Q: The target is an ABC transporter ATP-binding protein from Lactobacillaceae, with this sequence: MTNKNLLVVEHLTKNYPKFHLTDISFALAPGTIMGLIGVNGAGKSTILKSIAGLVTPDEGTIVNAATDNLAVMLGETVYYPEKRLATITAITRRFYPTWDAAQYRYYLDFFKLDDHQRVKTLSTGMQIKYQLAVAMSHHAPVLILDEPTSGIDPVSRQAIGQVLQHYVADGQHSILFSTHITTDLAAVADTITYIHDGKLLYTAPKAAFSAHFKQQFGLKATDPLSFDEIMLKIERQVLVDAIPD

The starting design is a 70-residue minibinder: MKAQIILIAQSALIIFENDEEIEKFIDQVQELSKKIKNGEEPLDDVFEALEDGNIEEAVKLLEEERKKYQ

The two are predicted to dock like this:
């Protein structure tokens, strides 16, 4: 049938007084999880916020397969502690005509969450799971996640990874997520996009991404190279080049 | 529907303790959003105030914008 990209970003440019996002272009294919990586301040949040419609680009275009149905988890959301989850759900679903209560119940059951609970009874990991359950229950083609596993335990990170992979498996959804937790990137992402100083440095399937930087750094294909090491070498090299003798 | 409206609703859930106040605020946002004409951005200042944690300013700005559309 169709293999149309679910998200197309072309020449995205945004200028702030002390930061410039310049000419960002990438596309997100159906059934794909893309990891967006780079150091803090490189532009990851600006890209995600631009796709979500919270930042108006100075130039470029963003085309989403479902213009008015985008699932987003941006930054750390901290609900009022006394709220019941069901109250949050009831308010949130008012904005989604495509809300699927059966799908929401499925994710609550998978995560072992009871939406009669108050926020204050949930760990950070449980709150992230609840937010994902809501975000994945209105059939948005594209799910945007800003640091979705930061600060939570490994078992919860694994459960979240399984749910994300399940979400894209039907070929009708795709995910763009940012993370600095490289083990989550290695386990979950299909493609990697590296943002450096407001520019797209490289984007490729995960294995090709690693192979590219092994070659660039003069390593053999069999040599180990972690994503942390890739980031360190890229960011150190730029700092050395920028500092005069 | 823009993500901005959703985030305004989420901010209200963070800021307001009283469920009745939340419902009223959100009803007012949704009512205004249906009346917005092309090229108008009356919720930008409301959202900015909420991002800054200025609850009273956000409520005041929303009331001011609603008057323009009555």
């Amino acid at each position: 049938m169709t293999n149309k990209n679910l998200l197309v970003v072309e020449h995205l440019t945004k200028n702030y007084p002390k930061f410039h996002l310049t000419d960002i272009s990438f596309a997100l294919a159906p059934g794909t999880i893309m990891g967006l990586i780079g150091v803090n301040g490189a532009g990851k949040s600006t890209i995600l916020k631009s796709i979500a419609g919270l930042v108006t680009p100075d130039e470029g275009t963003i085309v989403n397969a479902a213009t008015d149905n985008l699932a987003v988890m941006l930054g750390e959301t901290v609900y009022y502690p006394e709220k019941r989850l069901a109250t949050i759900t009831a308010i949130t679903r008012r904005f989604y005509p495509t809300w699927d209560a059966a799908q929401y119940r499925y994710y609550l059951d998978f995560f072992k969450l009871d939406d009669h609970q108050r926020v204050k009874t949930l760990s950070t990991g449980m709150q992230i799971k609840y937010q994902l359950a809501v975000a994945m229950s209105h059939h948005a083609p594209v799910l945007i996640l800003d640091e979705p596993t930061s600060g939570i335990d490994p078992v919860s990170r694994q459960a979240i990874g399984q749910v994300l992979q399940h979400y894209v498996a039907d070929g009708q959804h795709s995910i763009l997520f940012s993370t600095h937790i490289t083990t989550d990137l290695a386990a979950v992402a299909d493609t990697i996009t590296y943002i450096h100083d407001g520019k797209l440095l490289y984007t490729a399937p995960k294995a090709a991404f690693s192979a590219h930087f092994k070659q660039q750094f003069g390593l053999k294909a069999t040599d180990p190279l972690s994503f942390d090491e890739i980031m360190l070498k890229i960011e150190r090299q730029v700092l050395v080049d920028a500092i005069p003798d | 529907m823009k993500a901005q409206i959703i985030l305004i609703a989420q901010s209200a859930l963070i800021i307001f303790e009283n469920d009745e106040e939340i419902e009223k605020f959100i009803d007012q946002v949704q009512e205004l959003s249906k009346k917005i004409k092309n090229g108008e951005e009356p919720l930008d200042d409301v959202f900015e105030a909420l991002e800054d944690g200025n609850i009273e300013e956000a409520v005041k700005l929303l009331e001011e914008e609603r008057k323009k559309y009555q």

How does it sit?

A: All structures and binding outcomes here come from a structure prediction model, not from measurement. The binder's first helix lies along a largely hydrophobic stretch of the target that includes Leu54, Tyr80, Ile91, Phe95 and Tyr96. Its second helix covers Ile91 and Phe95 and offers acidic side chains to the target's Lys83 and Arg94. Each design adds substitutions to the best binder so far, the template, and is compared with it.

Q: What does I6V+D19K do? The binder's Ile6 touches the target's Tyr96, and Asp19 forms a salt bridge with Lys83.

A: It is computed to be unfavorable, and the starting design remains the template. The model cannot place this binder reliably. Valine offers less hydrophobic surface, and lysine may be repelled by the target's Lys83.

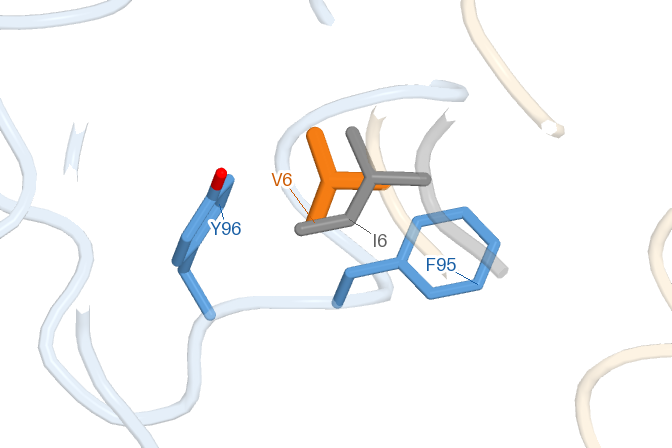
I6V beside the target's Phe95 and Tyr96, with the old side chain gray, the new one orange and target residues blue. Here and below, any dashes link polar atoms that lie close in one sampled model; a bond that most other predictions lack is treated as absent in the text.

Q: And Q4R+I14Q+Q30E? The binder's Gln4 grazes the target's Leu54, Ile14 meets Thr77 and Val78, and Gln30 touches Phe95 and hydrogen-bonds to Arg94.

A: This is a better predicted binder and becomes the template. The pose shifts: Arg4 lies against the target's Leu54 and hydrogen-bonds to its backbone, Gln14 meets Tyr80, and Glu30 forms a salt bridge with Arg94. The binder's Lys2 also reaches Phe95 and Tyr96. The added charge pairing plausibly helps, though the substitutions cannot be credited separately.

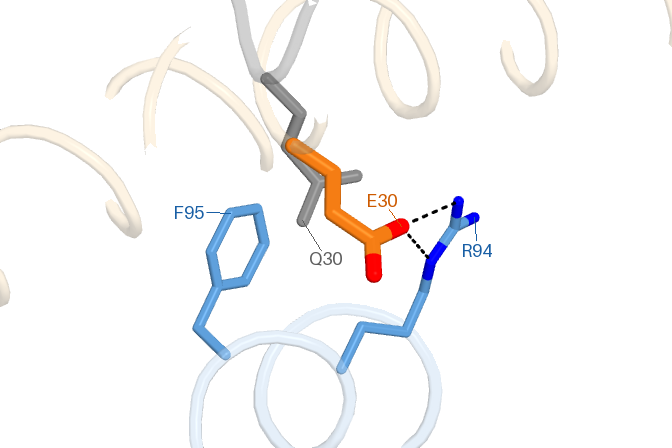
Q30E with the target's Arg94 and Phe95.

Q: What about K2E+A3V+I26R? The binder's Lys2 hydrogen-bonds to the backbone of the target's Asp68 and Phe95, Ala3 skims Ala52, Leu54 and Val72, and Ile26 rests against Ile91 and Arg94.

A: It is predicted to destabilize the complex greatly, leaving no dependable pose. Glutamate cannot donate lysine's hydrogen bonds, and arginine would bring positive charge beside the target's Arg94. Either could be responsible.

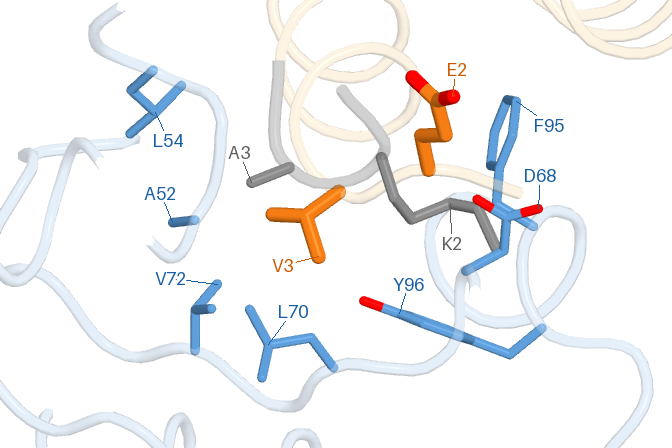
A3V and K2E near the target's Leu54, Asp68, Val72 and Phe95.

Q: How does E23D+I26T fare? The binder's Glu23 has a salt bridge to the target's Arg94, while Ile26 contacts Ile91 and Arg94.

A: The predicted effect is neutral, so the template stays. The shorter Asp23 loses the bridge, and Thr26 keeps both of isoleucine's partners. The binder's Asp27 and Glu30 may be enough to satisfy the target's Arg94.

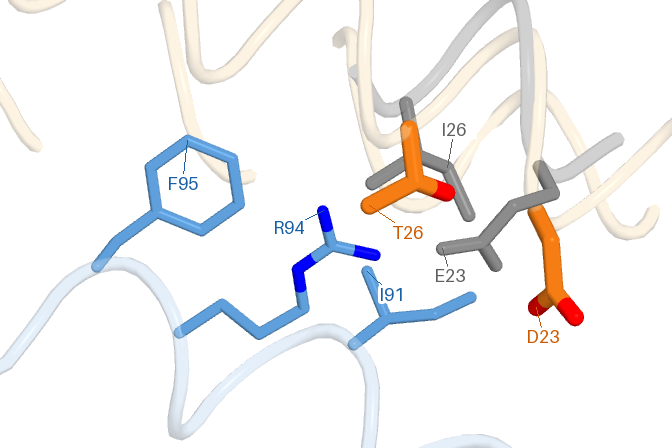
I26T and E23D beside the target's Ile91, Arg94 and Phe95.

Q: And Q14I+E30S? The binder's Gln14 touches the target's Tyr80, and Glu30 pairs with Arg94 while contacting Phe95.

A: By the model, this design is much less likely to bind, and its placement is uncertain. Serine lacks both the charge and the reach of glutamate, a likely cost, although restoring Ile14 may also matter.

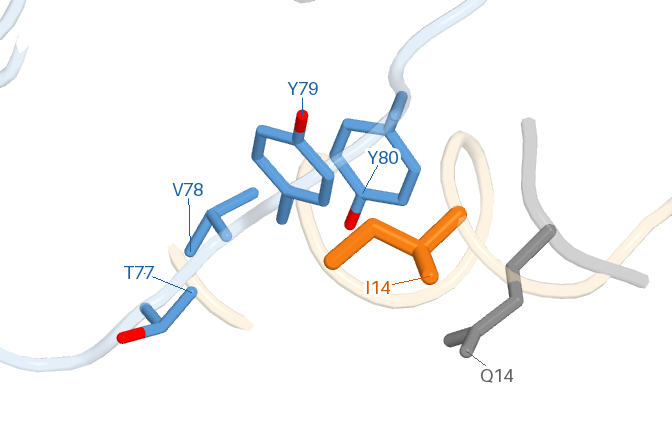
Q14I near the target's Thr77, Val78, Tyr79 and Tyr80.

Q: What happens with K2R+A3I? The binder's Lys2 lies against the target's Phe95 and Tyr96 and bonds to the backbone of Asp68 and Phe95. Ala3 only brushes Ala52, Leu54 and Val72.

A: The pair is predicted to stabilize the complex and is carried forward. Arg2 contacts the target's Asp68, Phe95 and Tyr96 and keeps the hydrogen bond to Phe95. Ile3 settles against Leu54 and Val72, probably filling hydrophobic space that alanine leaves open.

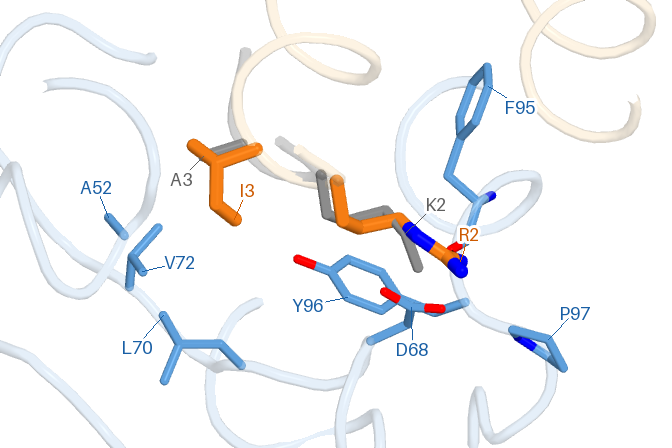
K2R and A3I among the target's Asp68, Val72, Phe95 and Tyr96.

Q: Then R2K+I26R? The binder's Arg2 spans the target's Asp68, Phe95 and Tyr96, and Ile26 sits against Ile91 and Arg94.

A: The predicted effect is strongly negative, with no trustworthy pose. Lys2 is compatible with earlier templates, so suspicion falls on Arg26, now present in both designs that change Ile26 and lose the pose. Its charge seems ill suited to the target's Ile91 and Arg94.

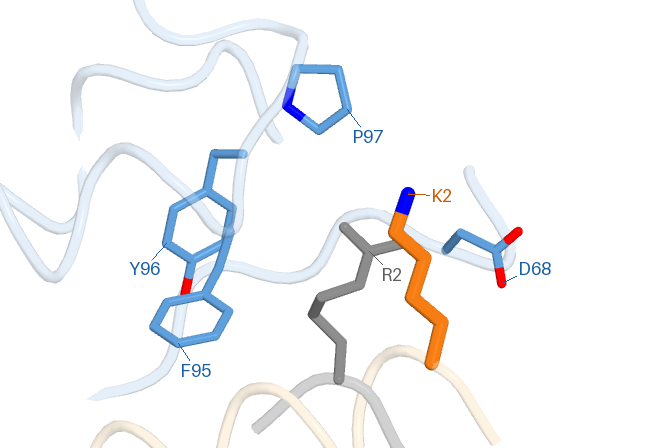
R2K beside the target's Asp68, Phe95, Tyr96 and Pro97.

Q: What of I3Y+I26M? The binder's Ile3 touches the target's Leu54 and Val72, and Ile26 touches Ile91 and Arg94.

A: It is a poorer predicted binder. Tyr3 keeps the same partners, and Met26 trades Arg94 for Phe95. Elsewhere the binder's Ile6 loses the target's Thr92, and Gln10 loses its backbone hydrogen bond to Tyr80. The bulky ring may nudge the first helix out of place.

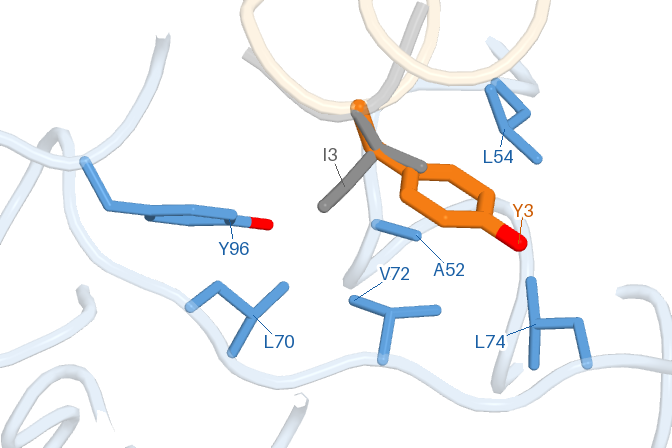
I3Y near the target's Leu54, Leu70 and Val72.

Q: And I6T+D27S? The binder's Ile6 nestles among the target's Thr92, Phe95 and Tyr96, and Asp27 has a salt bridge to Arg94.

A: This is computed to be highly unfavorable. The pose moves, Thr6 no longer reaches the target's Thr92, and Ser27 hardly meets Arg94. The binder's Ile3 also leaves Leu54 and Val72. Weakening a hydrophobic contact and a charge pair together probably loosens both helices.

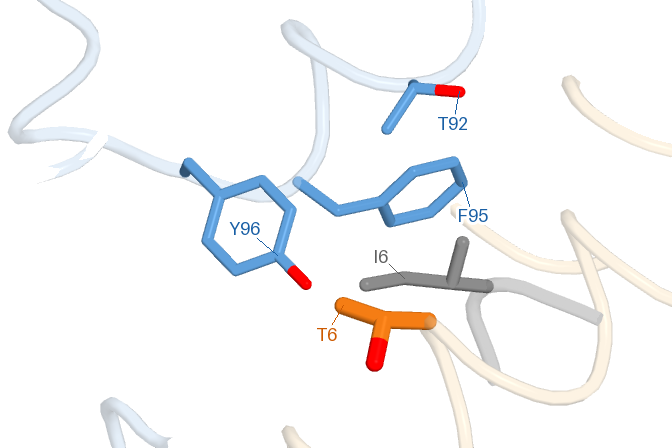
I6T with the target's Thr92, Phe95 and Tyr96.

Q: How about L13A+I26P+V29F? The binder's Leu13 contacts the target's Tyr80, Lys83, Thr87 and Ile91, Ile26 meets Ile91 and Arg94, and Val29 touches Phe95.

A: The design is far less likely to bind, by the model, which finds no convincing placement. Alanine may leave a cavity, proline may break the second helix, and phenylalanine may crowd the target's Phe95.

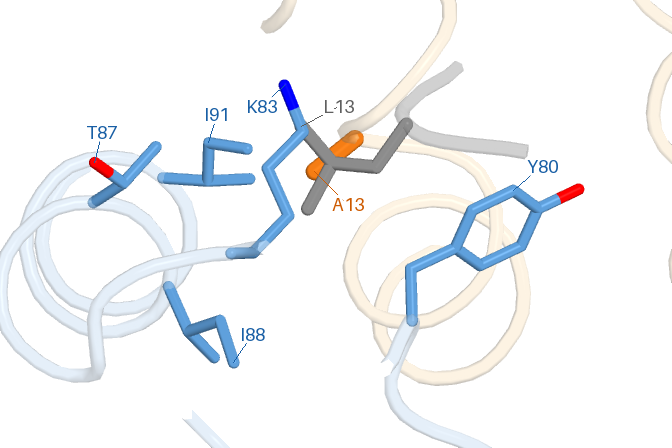
L13A amid the target's Tyr80, Lys83, Thr87 and Ile91.

Q: And R2L+E23K+V29T? The binder's Arg2 hydrogen-bonds to the backbone of the target's Phe95, Glu23 pairs with Arg94, and Val29 leans on Phe95.

A: These are predicted to destabilize the complex severely. Leu2 only skims the target's Asp68 and Phe95, while Lys23 and Thr29 make no lasting contact. Since the earlier design with Asp23 tolerates losing that bridge, the reversed charge or the other losses probably matter more.

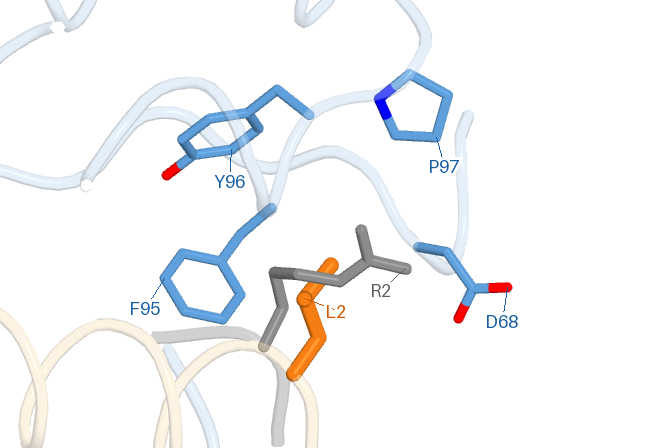
R2L near the target's Asp68, Phe95 and Tyr96.

Q: What does L13Q+E23Q do? The binder's Leu13 lies among the target's Tyr80, Lys83, Thr87 and Ile91, and Glu23 bridges to Arg94.

A: It gives a much poorer predicted binder. In a shifted pose, Gln13 touches the target's Ile88 and Ile91 and hydrogen-bonds to Thr92, while Gln23 hydrogen-bonds to Arg94. The binder's Arg2, Ile3 and Ile6 each lose a partner, suggesting that the new polar contact comes at the expense of the first helix's fit.

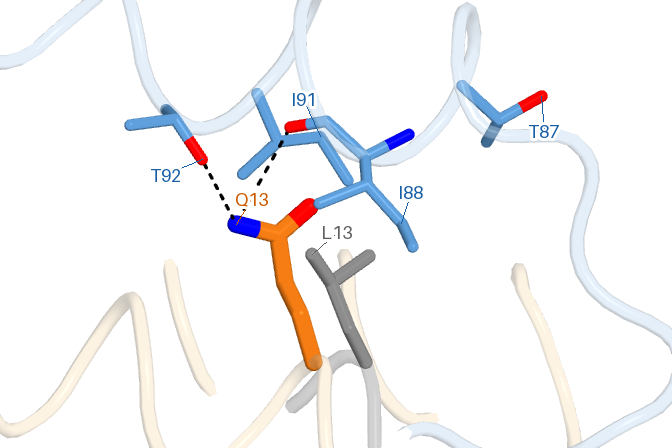
L13Q with the target's Thr87, Ile88, Ile91 and Thr92.

Q: And A9S+Q10N+E30D? The binder's Ala9 touches the target's Phe95, Gln10 hydrogen-bonds to Thr92 and through the backbone to Tyr80, and Glu30 pairs with Arg94.

A: Conservative as they look, they are computed to be very unfavorable, and no reliable pose emerges. Asn10 and Asp30 may be too short for their partners, and Ser9 would put a hydroxyl against an aromatic ring.

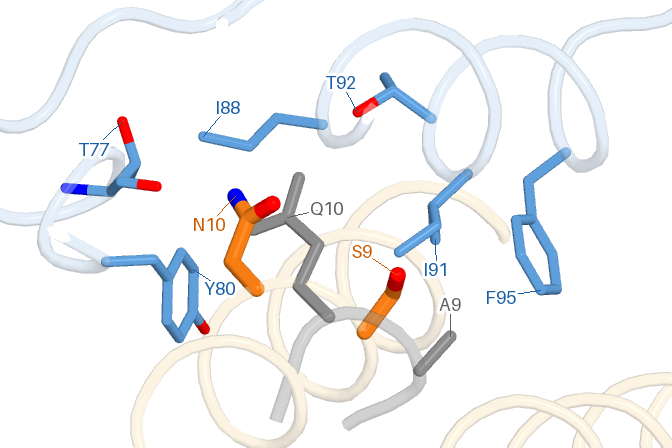
Q10N and A9S near the target's Tyr80, Thr92 and Phe95.

Q: What about L13K+E30L? The binder's Leu13 contacts the target's Tyr80, Lys83, Thr87 and Ile91, and Glu30 meets Arg94 and Phe95.

A: The predicted effect is sharply negative, and the model cannot settle on a pose. Lysine would carry charge into a hydrophobic site beside the target's Lys83, and leucine cannot form a salt bridge with Arg94.

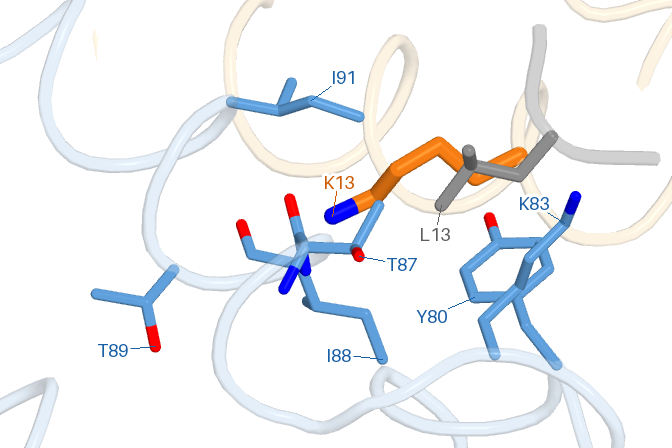
L13K beside the target's Tyr80, Lys83, Thr87 and Ile91.

Q: And I5A+Q10L? The binder's Ile5 touches the target's Phe95, while Gln10 lies against Tyr80 and hydrogen-bonds to Thr92.

A: By the model, this design is more likely to bind, and it becomes the template. Ala5 still touches the target's Phe95. Leu10 gives up the bond to Thr92, keeps the backbone bond to Tyr80 and adds Ile88 and Ile91. The binder's Leu7 also regains Leu54. Covering the isoleucines is the likeliest benefit, though Ala5 may contribute.

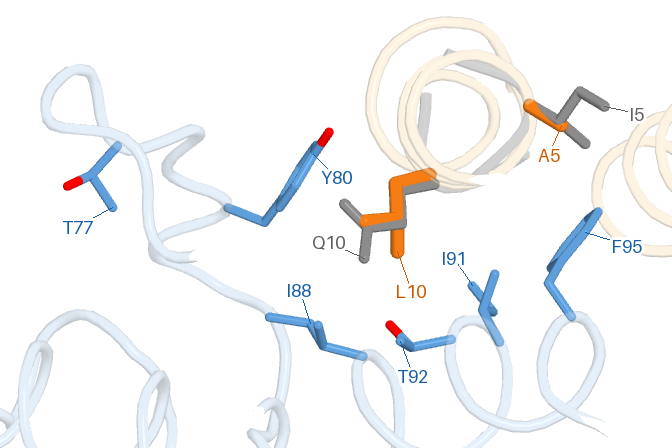
Q10L and I5A with the target's Tyr80, Ile88, Ile91 and Phe95.

Q: How does L7E+E30R fare? The binder's Leu7 rests on the target's Leu54, and Glu30 has its salt bridge to Arg94.

A: It is predicted to destabilize the complex substantially. Glu7 leaves the target's Leu54 and just grazes Tyr80. Arg30 hydrogen-bonds to the backbone of Arg94, but like charges replace the bridge. The binder's Arg4 also loses its bonds to Gly53 and Leu54, so both helices probably suffer.

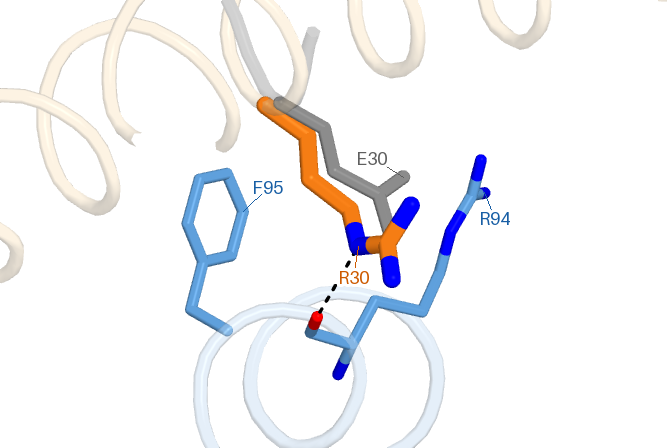
E30R next to the target's Arg94 and Phe95.

Q: And S11K+Q14D+S33L? The binder's Ser11 brushes the target's Tyr80, Gln14 lies against it, and Ser33 skims Phe95.

A: The predicted effect is negative. Lys11 and Asp14 keep similar contacts and Leu33 gains a fuller one with the target's Phe95, but the binder's Ile6, Leu13 and Phe47 lose Thr92, Tyr80 and Leu54, respectively. The contacts do not reveal which substitution is responsible.

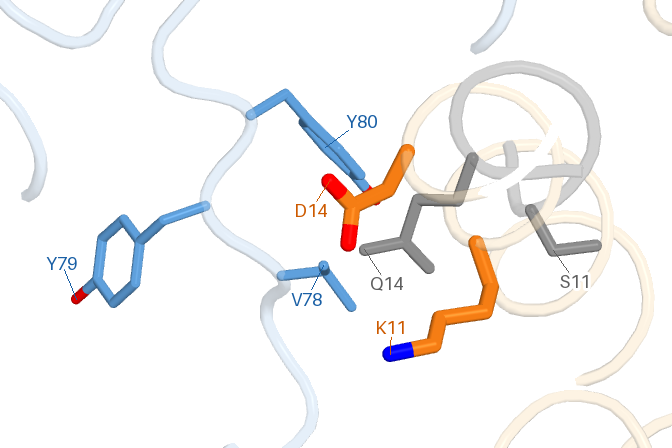
Q14D and S11K near the target's Val78, Tyr79 and Tyr80.

Q: What about L13F+D44E? The binder's Leu13 touches the target's Tyr80, Lys83, Thr87 and Ile91, and Asp44, in the third helix, scarcely reaches Thr56.

A: It is computed to be about neutral, and the template stays. Phe13 keeps all of leucine's partners, suggesting room for a larger hydrophobic group. Glu44 and the binder's Arg4 gain hydrogen bonds to the target's Thr56 without a clear net benefit.

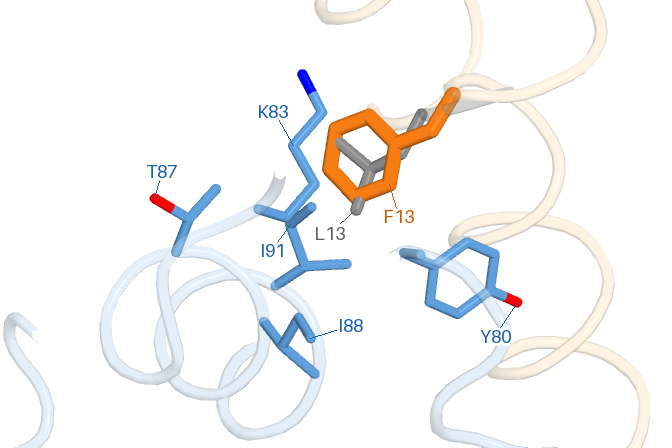
L13F among the target's Tyr80, Lys83, Thr87 and Ile91.

Q: Which design is best overall?

A: The one carrying K2R+A3I+Q4R+I5A+Q10L+I14Q+Q30E, a far better predicted binder than the start, with a confidently modelled interface: MRIRAILIALSALQIFENDEEIEKFIDQVEELSKKIKNGEEPLDDVFEALEDGNIEEAVKLLEEERKKYQ

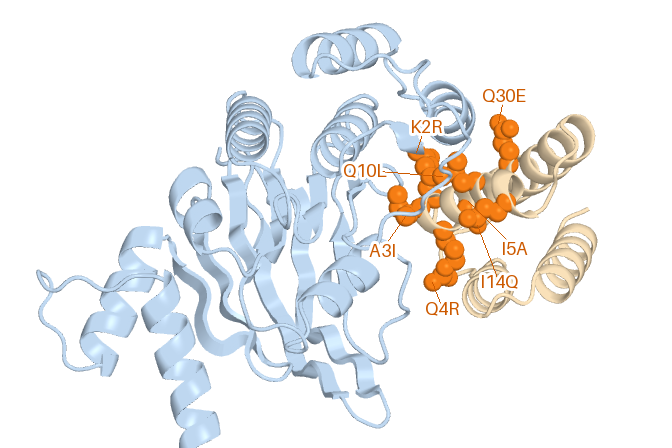
The final complex, with the target pale blue, the binder pale orange and side chains that differ from the start as orange spheres.

Q: What does this target want from a binder?

A: The predictions favor a hydrophobic face on the first helix: Ile3 and Leu7 toward the target's Leu54, Ile6 toward Phe95 and Tyr96, and Leu10 with leucine or phenylalanine at 13 toward Tyr80 and Ile91. Alanine suffices at binder positions 5 and 9, and Arg2 and Arg4 supply hydrogen bonds to the target's backbone. On the second helix, the predictions favor Asp27 and Glu30 facing the target's Arg94, with isoleucine or threonine at 26, while Glu23 appears more flexible.

They disfavor positive charge near the target's Arg94 and Lys83, replacing the binder's Glu30, and small or polar side chains at 6, 7 and 13. Because every design combines substitutions, these preferences for single positions remain inferences.